Q: The target is a DUF1836 domain-containing protein from Bacilli: MRLVDELFQIYRDRLTGDEEDLDIIALAVVENNSRQELLNIVKEMNDYELHYFISMYLTETLKEKFASHSGNIDYSHHSKYLH

The starting antibody Fv, numbered sequentially along each chain, is: VH: EVQLVQSGAEVKKPGSSVKVSCKASGYNFLYSFVHWVRQAPGQGLEWIGEILPYNDRTKYNQKFKDRATLTVDKSTSTAYMELSSLRSEDTAVYYCAREAIGVGSLAFVVWGQGTLVTVSS VL: DIQMTQSPSSVSASVGDRVTITCKASQSISDFLAWYQQKPGKSPKLLIYKASILASGVPSRFSDSGSGTDFTLTISSLQPEDFATYFCQQYFSRPITFGGGTKVEIK

Modelled complex:
């Protein structure tokens, strides 16, 4: 069973699917696991998921670089996931 | 090192209340569920309930829902379990335990040392 | 509520023996099962979760088999430090429930 299916099964009746609860689960996974455990999550991704993951990372980090270069600062960025 | 340190043993009269504390260290208190479990002398384990410190979201075993109250103090990283209307059957060791949300940590990975609560006349 | 029926309630064994403990759920819990070891006067210690994964630092002589409703904890070669009480736990649904325990005693 993949991690996302396990998390859903465990938390679907204890938390809601609203954005706050999903953010809590995601932040908890990031904070509660070692670097190696987090890399194992990436290893479980299929090619579509991996391509999407890398694309989102590049898009968000480039947005930040372009905003800083043009003299505009974007305070809405998702800093916990991009550092 | 992850630790859960509980308050000391208590002796209570029937009809009174008890509040047991569980101080967490070594992990981000907000992003793990704290569970409460009790064990009567010579008996098995009984789940009381859970709380997520981030948003105070709770679930209770229906057996306890009218008498148990789970709370947290985020500033001291401390969870509390209060049990009211005590009876002799409530004599037990009360444990707190951490459920780490994440890969490979979906059970109770760390337990407090336990707090003996004795209810006697 | 999901009832967890654990057997036997006790077993007498010698160092080096293979010990098996069973745990049966009243309905399917998939693989959301954990095993704990508890020594007198101590809090429980996680041994196995997800019905197969050893917790950090747990010796490989501990293993689990099963899924759904029937699970077995095996200690392949009992050691002196393994004399304790063992509990299964389901975490598939609330309320969380535990088996009644199996005391492993020296013969």
């Amino acid at each position: 069973m993949r991690l996302v299916d396990e998390l859903f099964q465990i938390y679907r009746d204890r938390l809601t699917g609203d954005e706050e609860d999903l953010d809590i689960i995601a932040l908890a996974v990031v904070e509660n696991n070692s670097r190696q455990e987090l890399l194992n999550i990436v290893k479980e991704m299929n090619d579509y998921e991996l391509h999407y993951f890398i694309s989102m990372y590049l898009t968000e980090t480039l947005k930040e670089k372009f905003a800083s270069h043009s003299g505009n600062i974007d305070y809405s960025h998702h800093s916990k996931y991009l550092h | 090192e992850v630790q859960l340190v509980q308050s000391g043993a208590e002796v209570k009269k029937p009809g009174s209340s008890v509040k047991v504390s569980c101080k967490a260290s070594g992990y981000n208190f907000l992003y793990s569920f704290v569970h409460w479990v009790r064990q009567a002398p010579g008996q098995g384990l009984e789940w009381i309930g859970e709380i997520l410190p981030y948003n105070d979201r709770t679930k209770y075993n229906q057996k306890f829902k009218d008498r148990a109250t789970l709370t947290v103090d985020k500033s001291t990283s401390t969870a509390y379990m209060e049990l009211s209307s005590l009876r002799s059957e409530d004599t037990a060791v009360y444990y707190c335990a951490r459920e780490a949300i994440g890969v490979g940590s979906l059970a109770f990975v760390v337990w407090g040392q336990g707090t003996l609560v004795t209810v006697s006349s | 509520d999901i009832q967890m029926t654990q057997s036997p309630s006790s077993v007498s064994a010698s160092v080096g023996d293979r010990v098996t403990i069973t745990c049966k759920a009243s309905q399917s819990i998939s693989d959301f099962l954990a095993w704990y070891q508890q020594k007198p006067g101590k809090s429980p210690k996680l041994l196995i979760y997800k019905a197969s994964i050893l917790a950090s630092g747990v010796p490989s002589r501990f293993s689990d088999s099963g899924s759904g409703t029937d699970f077995t904890l095996t200690i392949s070669s009992l050691q002196p430090e393994d004399f304790a009480t063992y509990f299964c736990q389901q975490y598939f649904s609330r309320p969380i429930t535990f088996g009644g325990g199996t005391k492993v005693e020296i013969k």

A: All structures and binding effects discussed here are computed predictions, not measurements.

Q: What happens with heavy-chain Glu99 to Leu, in CDR-H3?

A: The variant ranks far worse, so the starting design stays. Glu99 forms a salt bridge with target Arg14 and a hydrogen bond with target Tyr11. Leucine's side chain can make neither, a likely cause, though the variant cannot be placed reliably on the target.

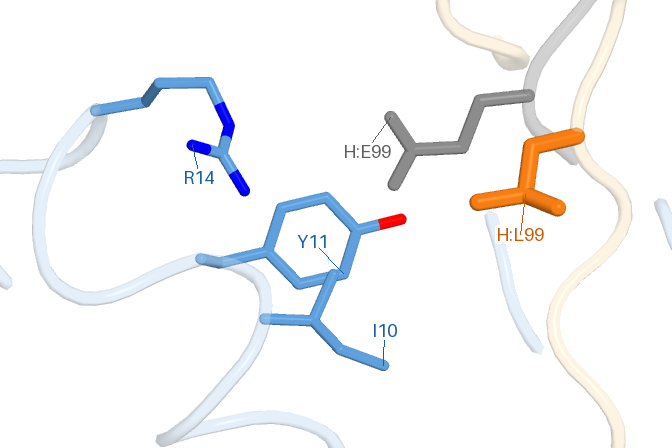
Heavy-chain Glu99 to Leu, with the old side chain gray, the new one orange, and target Ile10, Tyr11 and Arg14 blue. Only one of the repeated predictions is pictured each time, with dashes for its possible hydrogen bonds; the text counts only contacts that most of the models share.

Q: And heavy-chain Glu50 to Met, in CDR-H2?

A: Computed binding is about level, and Glu50 stays. Its salt bridge to target Arg14 gives way to methionine packing, while the light-chain Tyr91 backbone gains a hydrogen bond to that arginine, perhaps compensating.

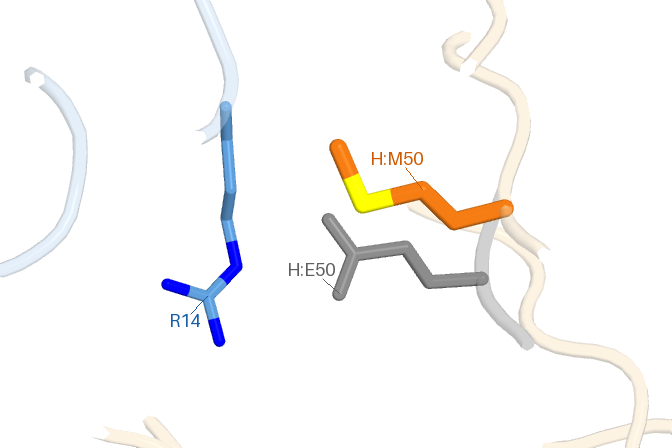
Heavy-chain Glu50 to Met, beside target Arg14.

Q: What about heavy-chain Tyr54 to Thr, in CDR-H2, with light-chain Tyr91 to Val, in CDR-L3?

A: The pair ranks about the same and is not kept. Threonine retains contact with target Ile24 but not Glu20, and valine loses a faint touch on target Ile10. Heavy-chain Leu52 now meets target Ile24, possibly offsetting those losses.

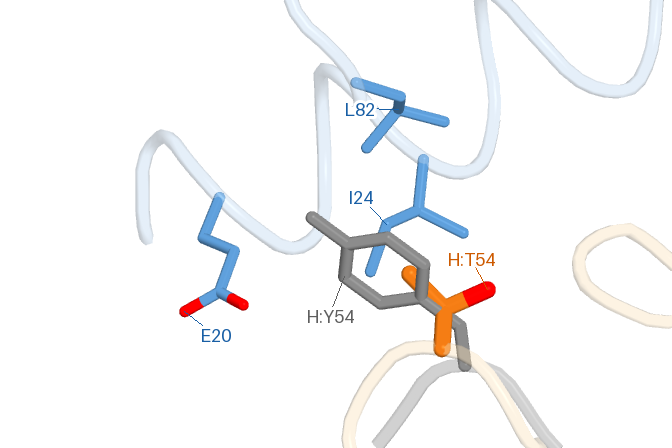
Heavy-chain Tyr54 to Thr, with target Glu20 and Ile24.

Q: How does heavy-chain Glu99 to Phe fare with Leu106 to Val, both in CDR-H3?

A: Predicted affinity falls, and both are dropped. No dependable bound structure emerges. Glu99's polar bonds are again removed, but so is the leucine lying against target Ile10, so neither change can take all the blame.

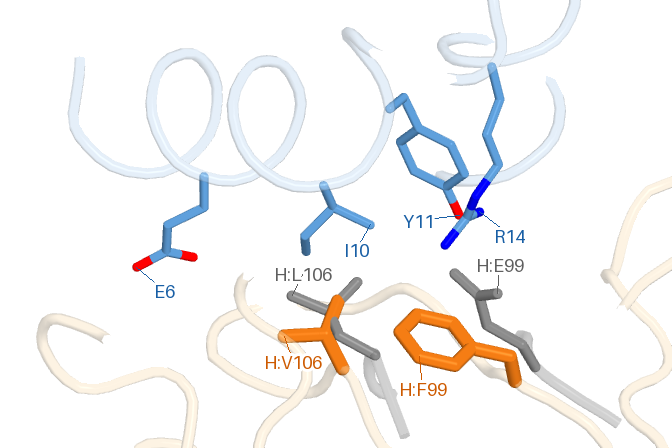
Heavy-chain Glu99 to Phe and Leu106 to Val, with target Ile10, Tyr11 and Arg14.

Q: What about heavy-chain Tyr31 to Leu, in CDR-H1, with Gly104 to Lys, in CDR-H3?

A: Computed binding goes up, making this the best design so far. Leucine keeps tyrosine's contacts with target Leu27, Ala28 and Glu31 and its backbone hydrogen bond to target Asn32, but loses Ile24. Neither residue at 104 holds a steady contact here, and heavy-chain Glu99 loses its bond to target Tyr11. The contacts do not explain the gain, and neither change can be credited alone.

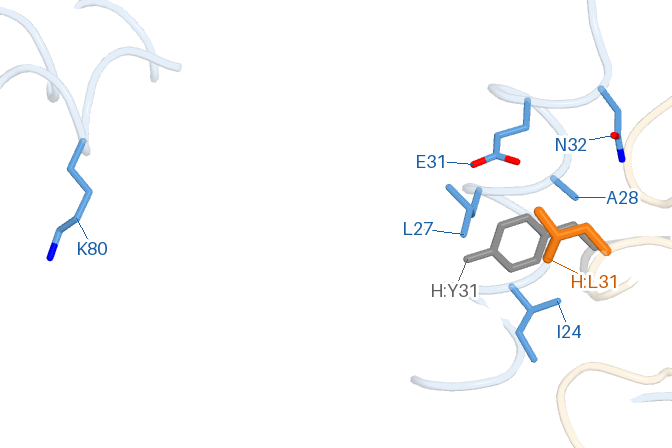
Heavy-chain Tyr31 to Leu, with target Ile24, Leu27, Ala28, Glu31 and Asn32.

Q: And taking that heavy-chain Lys104 to Arg?

A: The ranking hardly moves, so lysine stays. Arginine reaches target Leu3 and forms salt bridges with target Glu6 and Glu44. The cost of ordering and desolvating a flexible, charged side chain may cancel those gains.

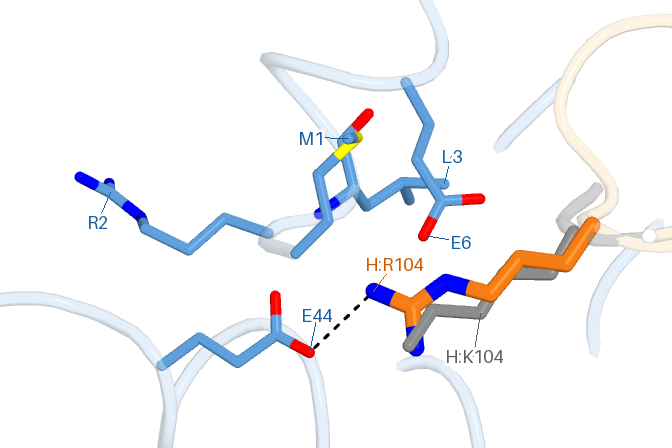
Heavy-chain Lys104 to Arg, with target Leu3, Glu6 and Glu44.

Q: What does heavy-chain Ile101 to Arg do in CDR-H3?

A: It is predicted to destabilize the complex and is dropped. Isoleucine nestles among target Tyr11, Ile25 and Ala28, with a backbone hydrogen bond to target Asn32. Arginine only grazes Asn32, suggesting that a long, charged side chain suits this hydrophobic patch poorly.

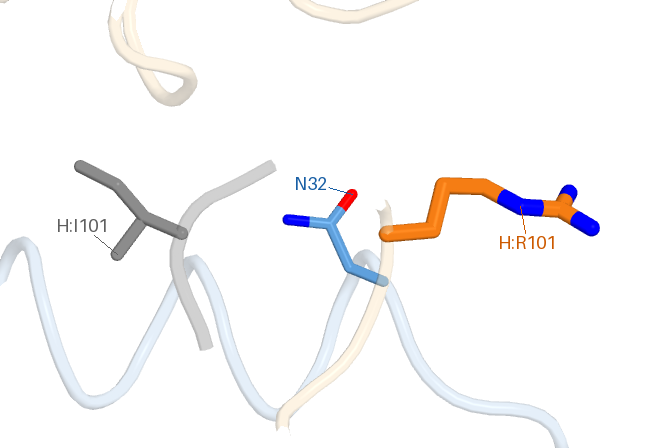
Heavy-chain Ile101 to Arg near target Asn32, with the old binder laid onto the new pose.

Q: And heavy-chain Ile101 to Tyr?

A: It also ranks worse, so isoleucine stays. Of the old target partners, tyrosine keeps only Ala28, and heavy-chain Leu31 loses its hold on target Ala28 and Asn32, as it does with arginine. Both replacements are probably too large.

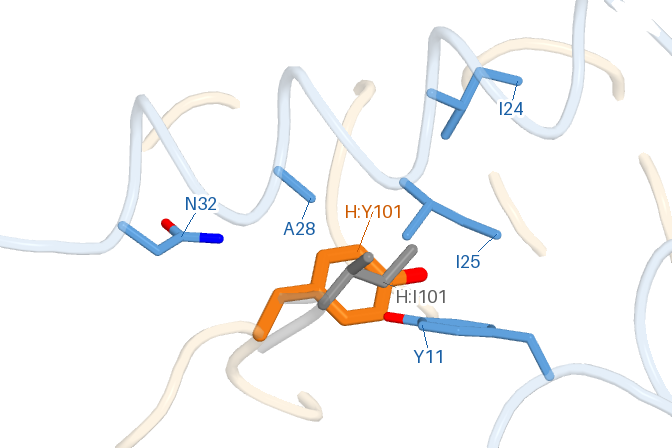
Heavy-chain Ile101 to Tyr, with target Tyr11, Ile25, Ala28 and Asn32.

Q: Next door, what about heavy-chain Gly102 to Ile?

A: Computed binding goes down, and glycine stays. Its backbone hydrogen bonds to target Tyr11 and Asn33 give way to glancing contacts with target Asn32, Asn33 and Glu37. A branched side chain may prevent the close approach or loop shape those bonds need.

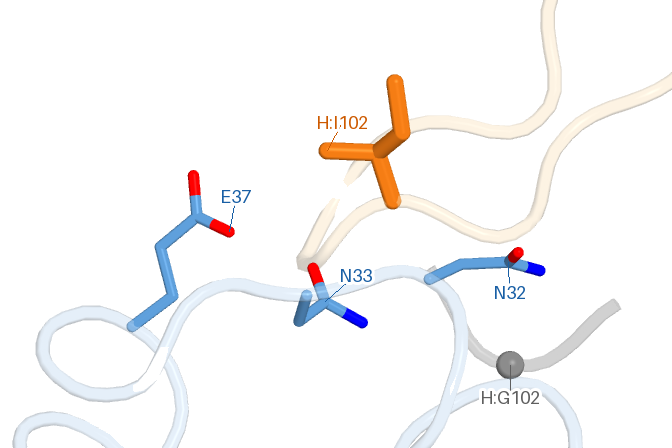
Heavy-chain Gly102 to Ile near target Asn32, Asn33 and Glu37, with the old binder laid onto the new pose.

Q: How does heavy-chain Leu106 to Gly fare?

A: Predicted affinity rises, and this becomes the best design so far. Leucine rests against target Ile10, whereas glycine only brushes Ile10 and Tyr11. However, heavy-chain Glu99 regains its hydrogen bond to target Tyr11, and heavy-chain Arg98 bonds to target Asn32. Less bulk or more flexibility may let the loop settle better.

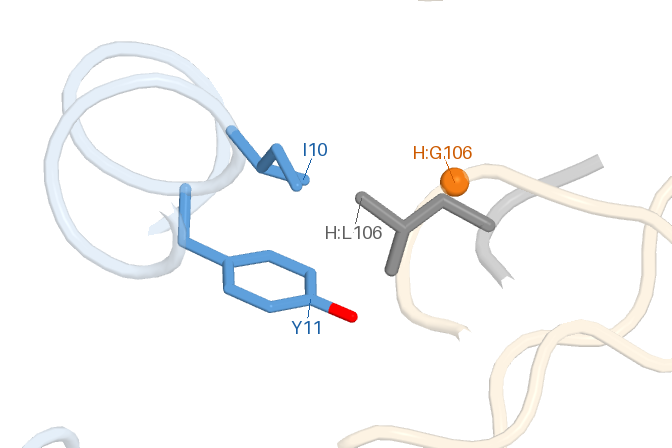
Heavy-chain Leu106 to Gly, with target Ile10 and Tyr11.

Q: What about light-chain Phe92 to Tyr, in CDR-L3?

A: Computed binding is essentially unchanged, and phenylalanine stays. Either ring lies against target Gln9. The variant lacks the backbone hydrogen bond to that residue, and its hydroxyl finds no evident partner.

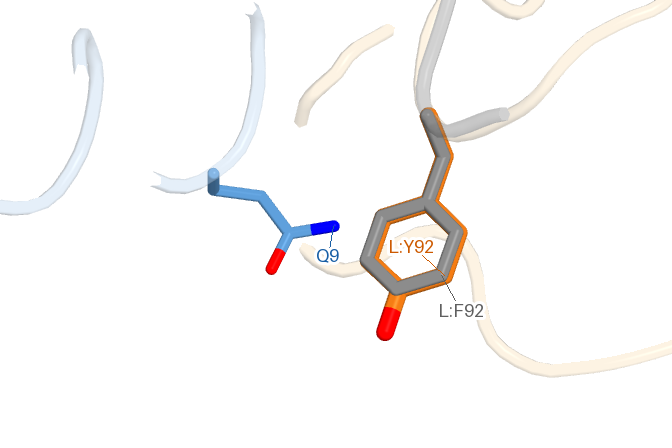
Light-chain Phe92 to Tyr, beside target Gln9.

Q: And light-chain Ile96 to Phe, in the same loop?

A: That ranks worse and is dropped. Neither side chain contacts the target consistently, so any effect is probably indirect. Heavy-chain Tyr54 loses contact with target Glu20, but the contacts offer no clear explanation.

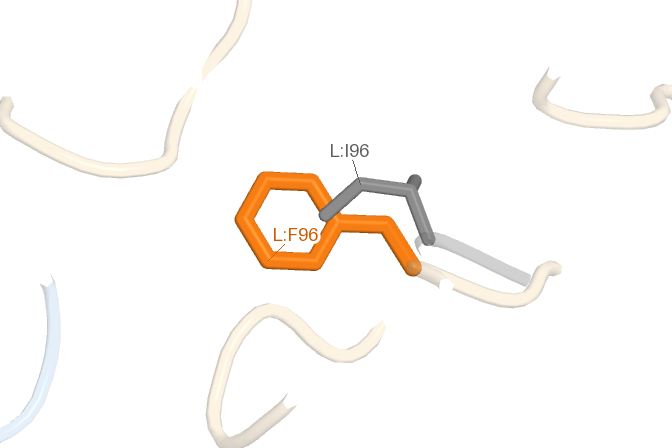
Light-chain Ile96 to Phe, with no target residue close enough to draw.

Q: What does heavy-chain Leu52 to Ala do in CDR-H2?

A: Predicted affinity holds about steady, and leucine stays. It only skims target Leu15 and Ile24, so alanine gives up little. Elsewhere, heavy-chain Tyr54 gains a hydrogen bond to target Asp21 while heavy-chain Asn28 loses one to target Glu31.

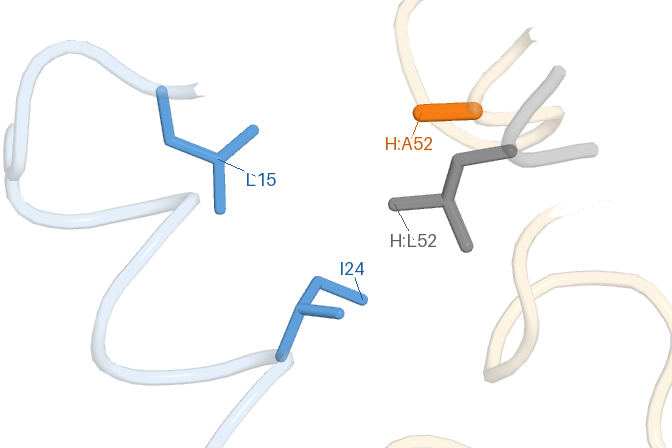
Heavy-chain Leu52 to Ala, with target Leu15 and Ile24.

Q: How about light-chain Arg94 to Leu, in CDR-L3?

A: This is predicted to stabilize the complex and becomes the best design so far. Arg94 presses against target Arg14, bringing positive charges together. Leucine keeps the packing and presumably relieves the repulsion. Heavy-chain Phe33 and Leu52 also gain contacts with target Leu15 and Ile24, respectively.

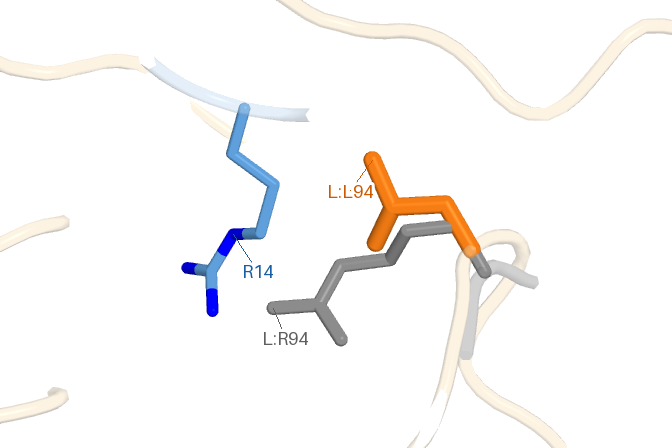
Light-chain Arg94 to Leu, beside target Arg14.

Q: And light-chain Phe92 to His?

A: It ranks about the same and is not kept. Histidine makes only slight contact with target Gln9, where phenylalanine sits snugly. Together with the tyrosine variant, this suggests a position tolerant of different rings.

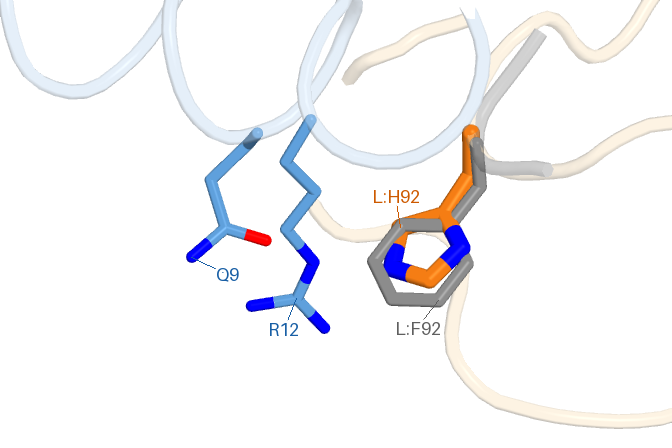
Light-chain Phe92 to His, with target Gln9 and Arg12.

Q: What happens with heavy-chain Ser32 to Ile, in CDR-H1?

A: Computed binding goes down, so serine stays. Isoleucine leans on target Asn32, which serine scarcely reaches, but heavy-chain Leu31 loses its backbone hydrogen bond to that residue and heavy-chain Ala100 loses its contact too. The added bulk seems to displace its neighbors.

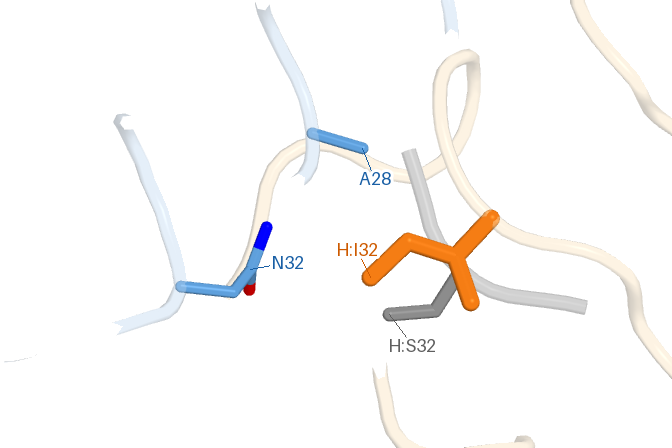
Heavy-chain Ser32 to Ile, with target Ala28 and Asn32.

Q: What about heavy-chain Tyr54 to Asp with Gly106 to Ser?

A: Predicted affinity falls, and neither is kept. Aspartate still meets target Ile24 but puts a negative charge near target Glu20. Serine loses glycine's faint contacts, and a salt bridge that heavy-chain Lys104 makes to target Glu37 in the best design so far disappears. Repulsion, a shifted CDR-H3 or both could be responsible.

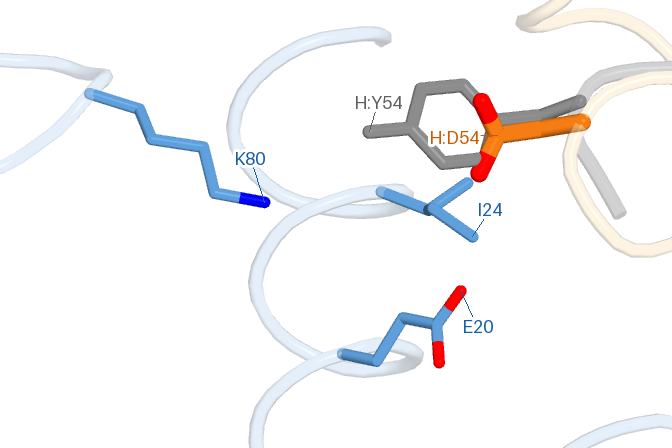
Heavy-chain Tyr54 to Asp, with target Glu20 and Ile24.

Q: And heavy-chain Leu31 to Phe with Ser32 to Thr?

A: The pair ranks worse and is dropped. Phenylalanine keeps target Ala28 and the backbone bond to target Asn32, but loses Leu27 and Glu31. Threonine, like serine, hardly reaches Asn32. A poorer fit along the target helix is plausible, though the changes are not separated.

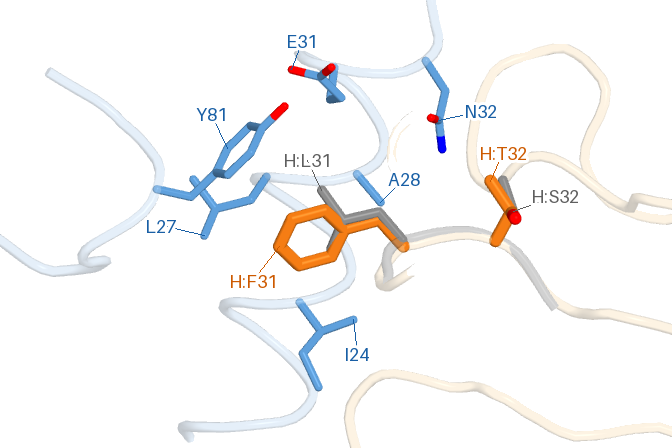
Heavy-chain Leu31 to Phe and Ser32 to Thr, with target Leu27, Ala28, Glu31 and Asn32.

Q: Which design is best overall?

A: It carries heavy-chain Tyr31 to Leu, Gly104 to Lys and Leu106 to Gly, plus light-chain Arg94 to Leu. It ranks far better than the start, with moderate confidence in its predicted interface.

Its sequence is: VH: EVQLVQSGAEVKKPGSSVKVSCKASGYNFLLSFVHWVRQAPGQGLEWIGEILPYNDRTKYNQKFKDRATLTVDKSTSTAYMELSSLRSEDTAVYYCAREAIGVKSGAFVVWGQGTLVTVSS VL: DIQMTQSPSSVSASVGDRVTITCKASQSISDFLAWYQQKPGKSPKLLIYKASILASGVPSRFSDSGSGTDFTLTISSLQPEDFATYFCQQYFSLPITFGGGTKVEIK

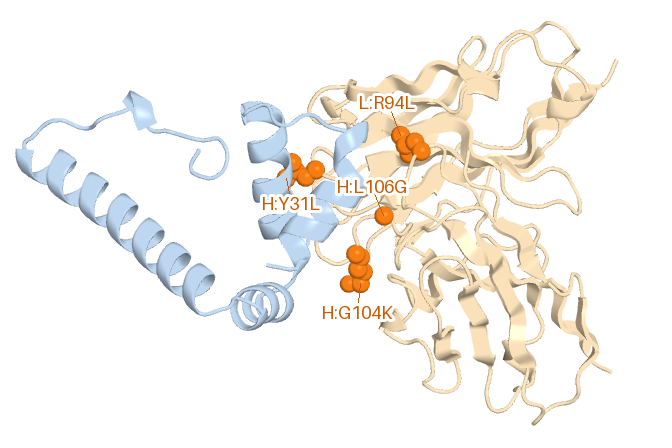
The whole final complex, with the target pale blue, the binder pale orange and side chains that differ from the start as orange spheres.

Q: What does this target want from a binder?

A: Around target Arg14 and Tyr11, the predictions favor an acidic heavy-chain Glu99 and an uncharged light-chain Leu94, with heavy-chain Phe33 alongside. Along the target helix from Ile24 to Asn32, they favor medium-sized hydrophobic residues: heavy-chain Ile101 and Leu31, although the latter's gain comes only paired with Lys104. Both also make backbone hydrogen bonds to target Asn32. Small residues suit heavy-chain positions 32, 102 and 106, while heavy-chain 50 and 52 and light-chain 92 look more tolerant.

The predictions argue against positive charge at light-chain 94, hydrophobic replacements for heavy-chain Glu99, extra bulk at heavy-chain 32, 101 and 102 or light-chain 96, and possibly negative charge beside target Glu20.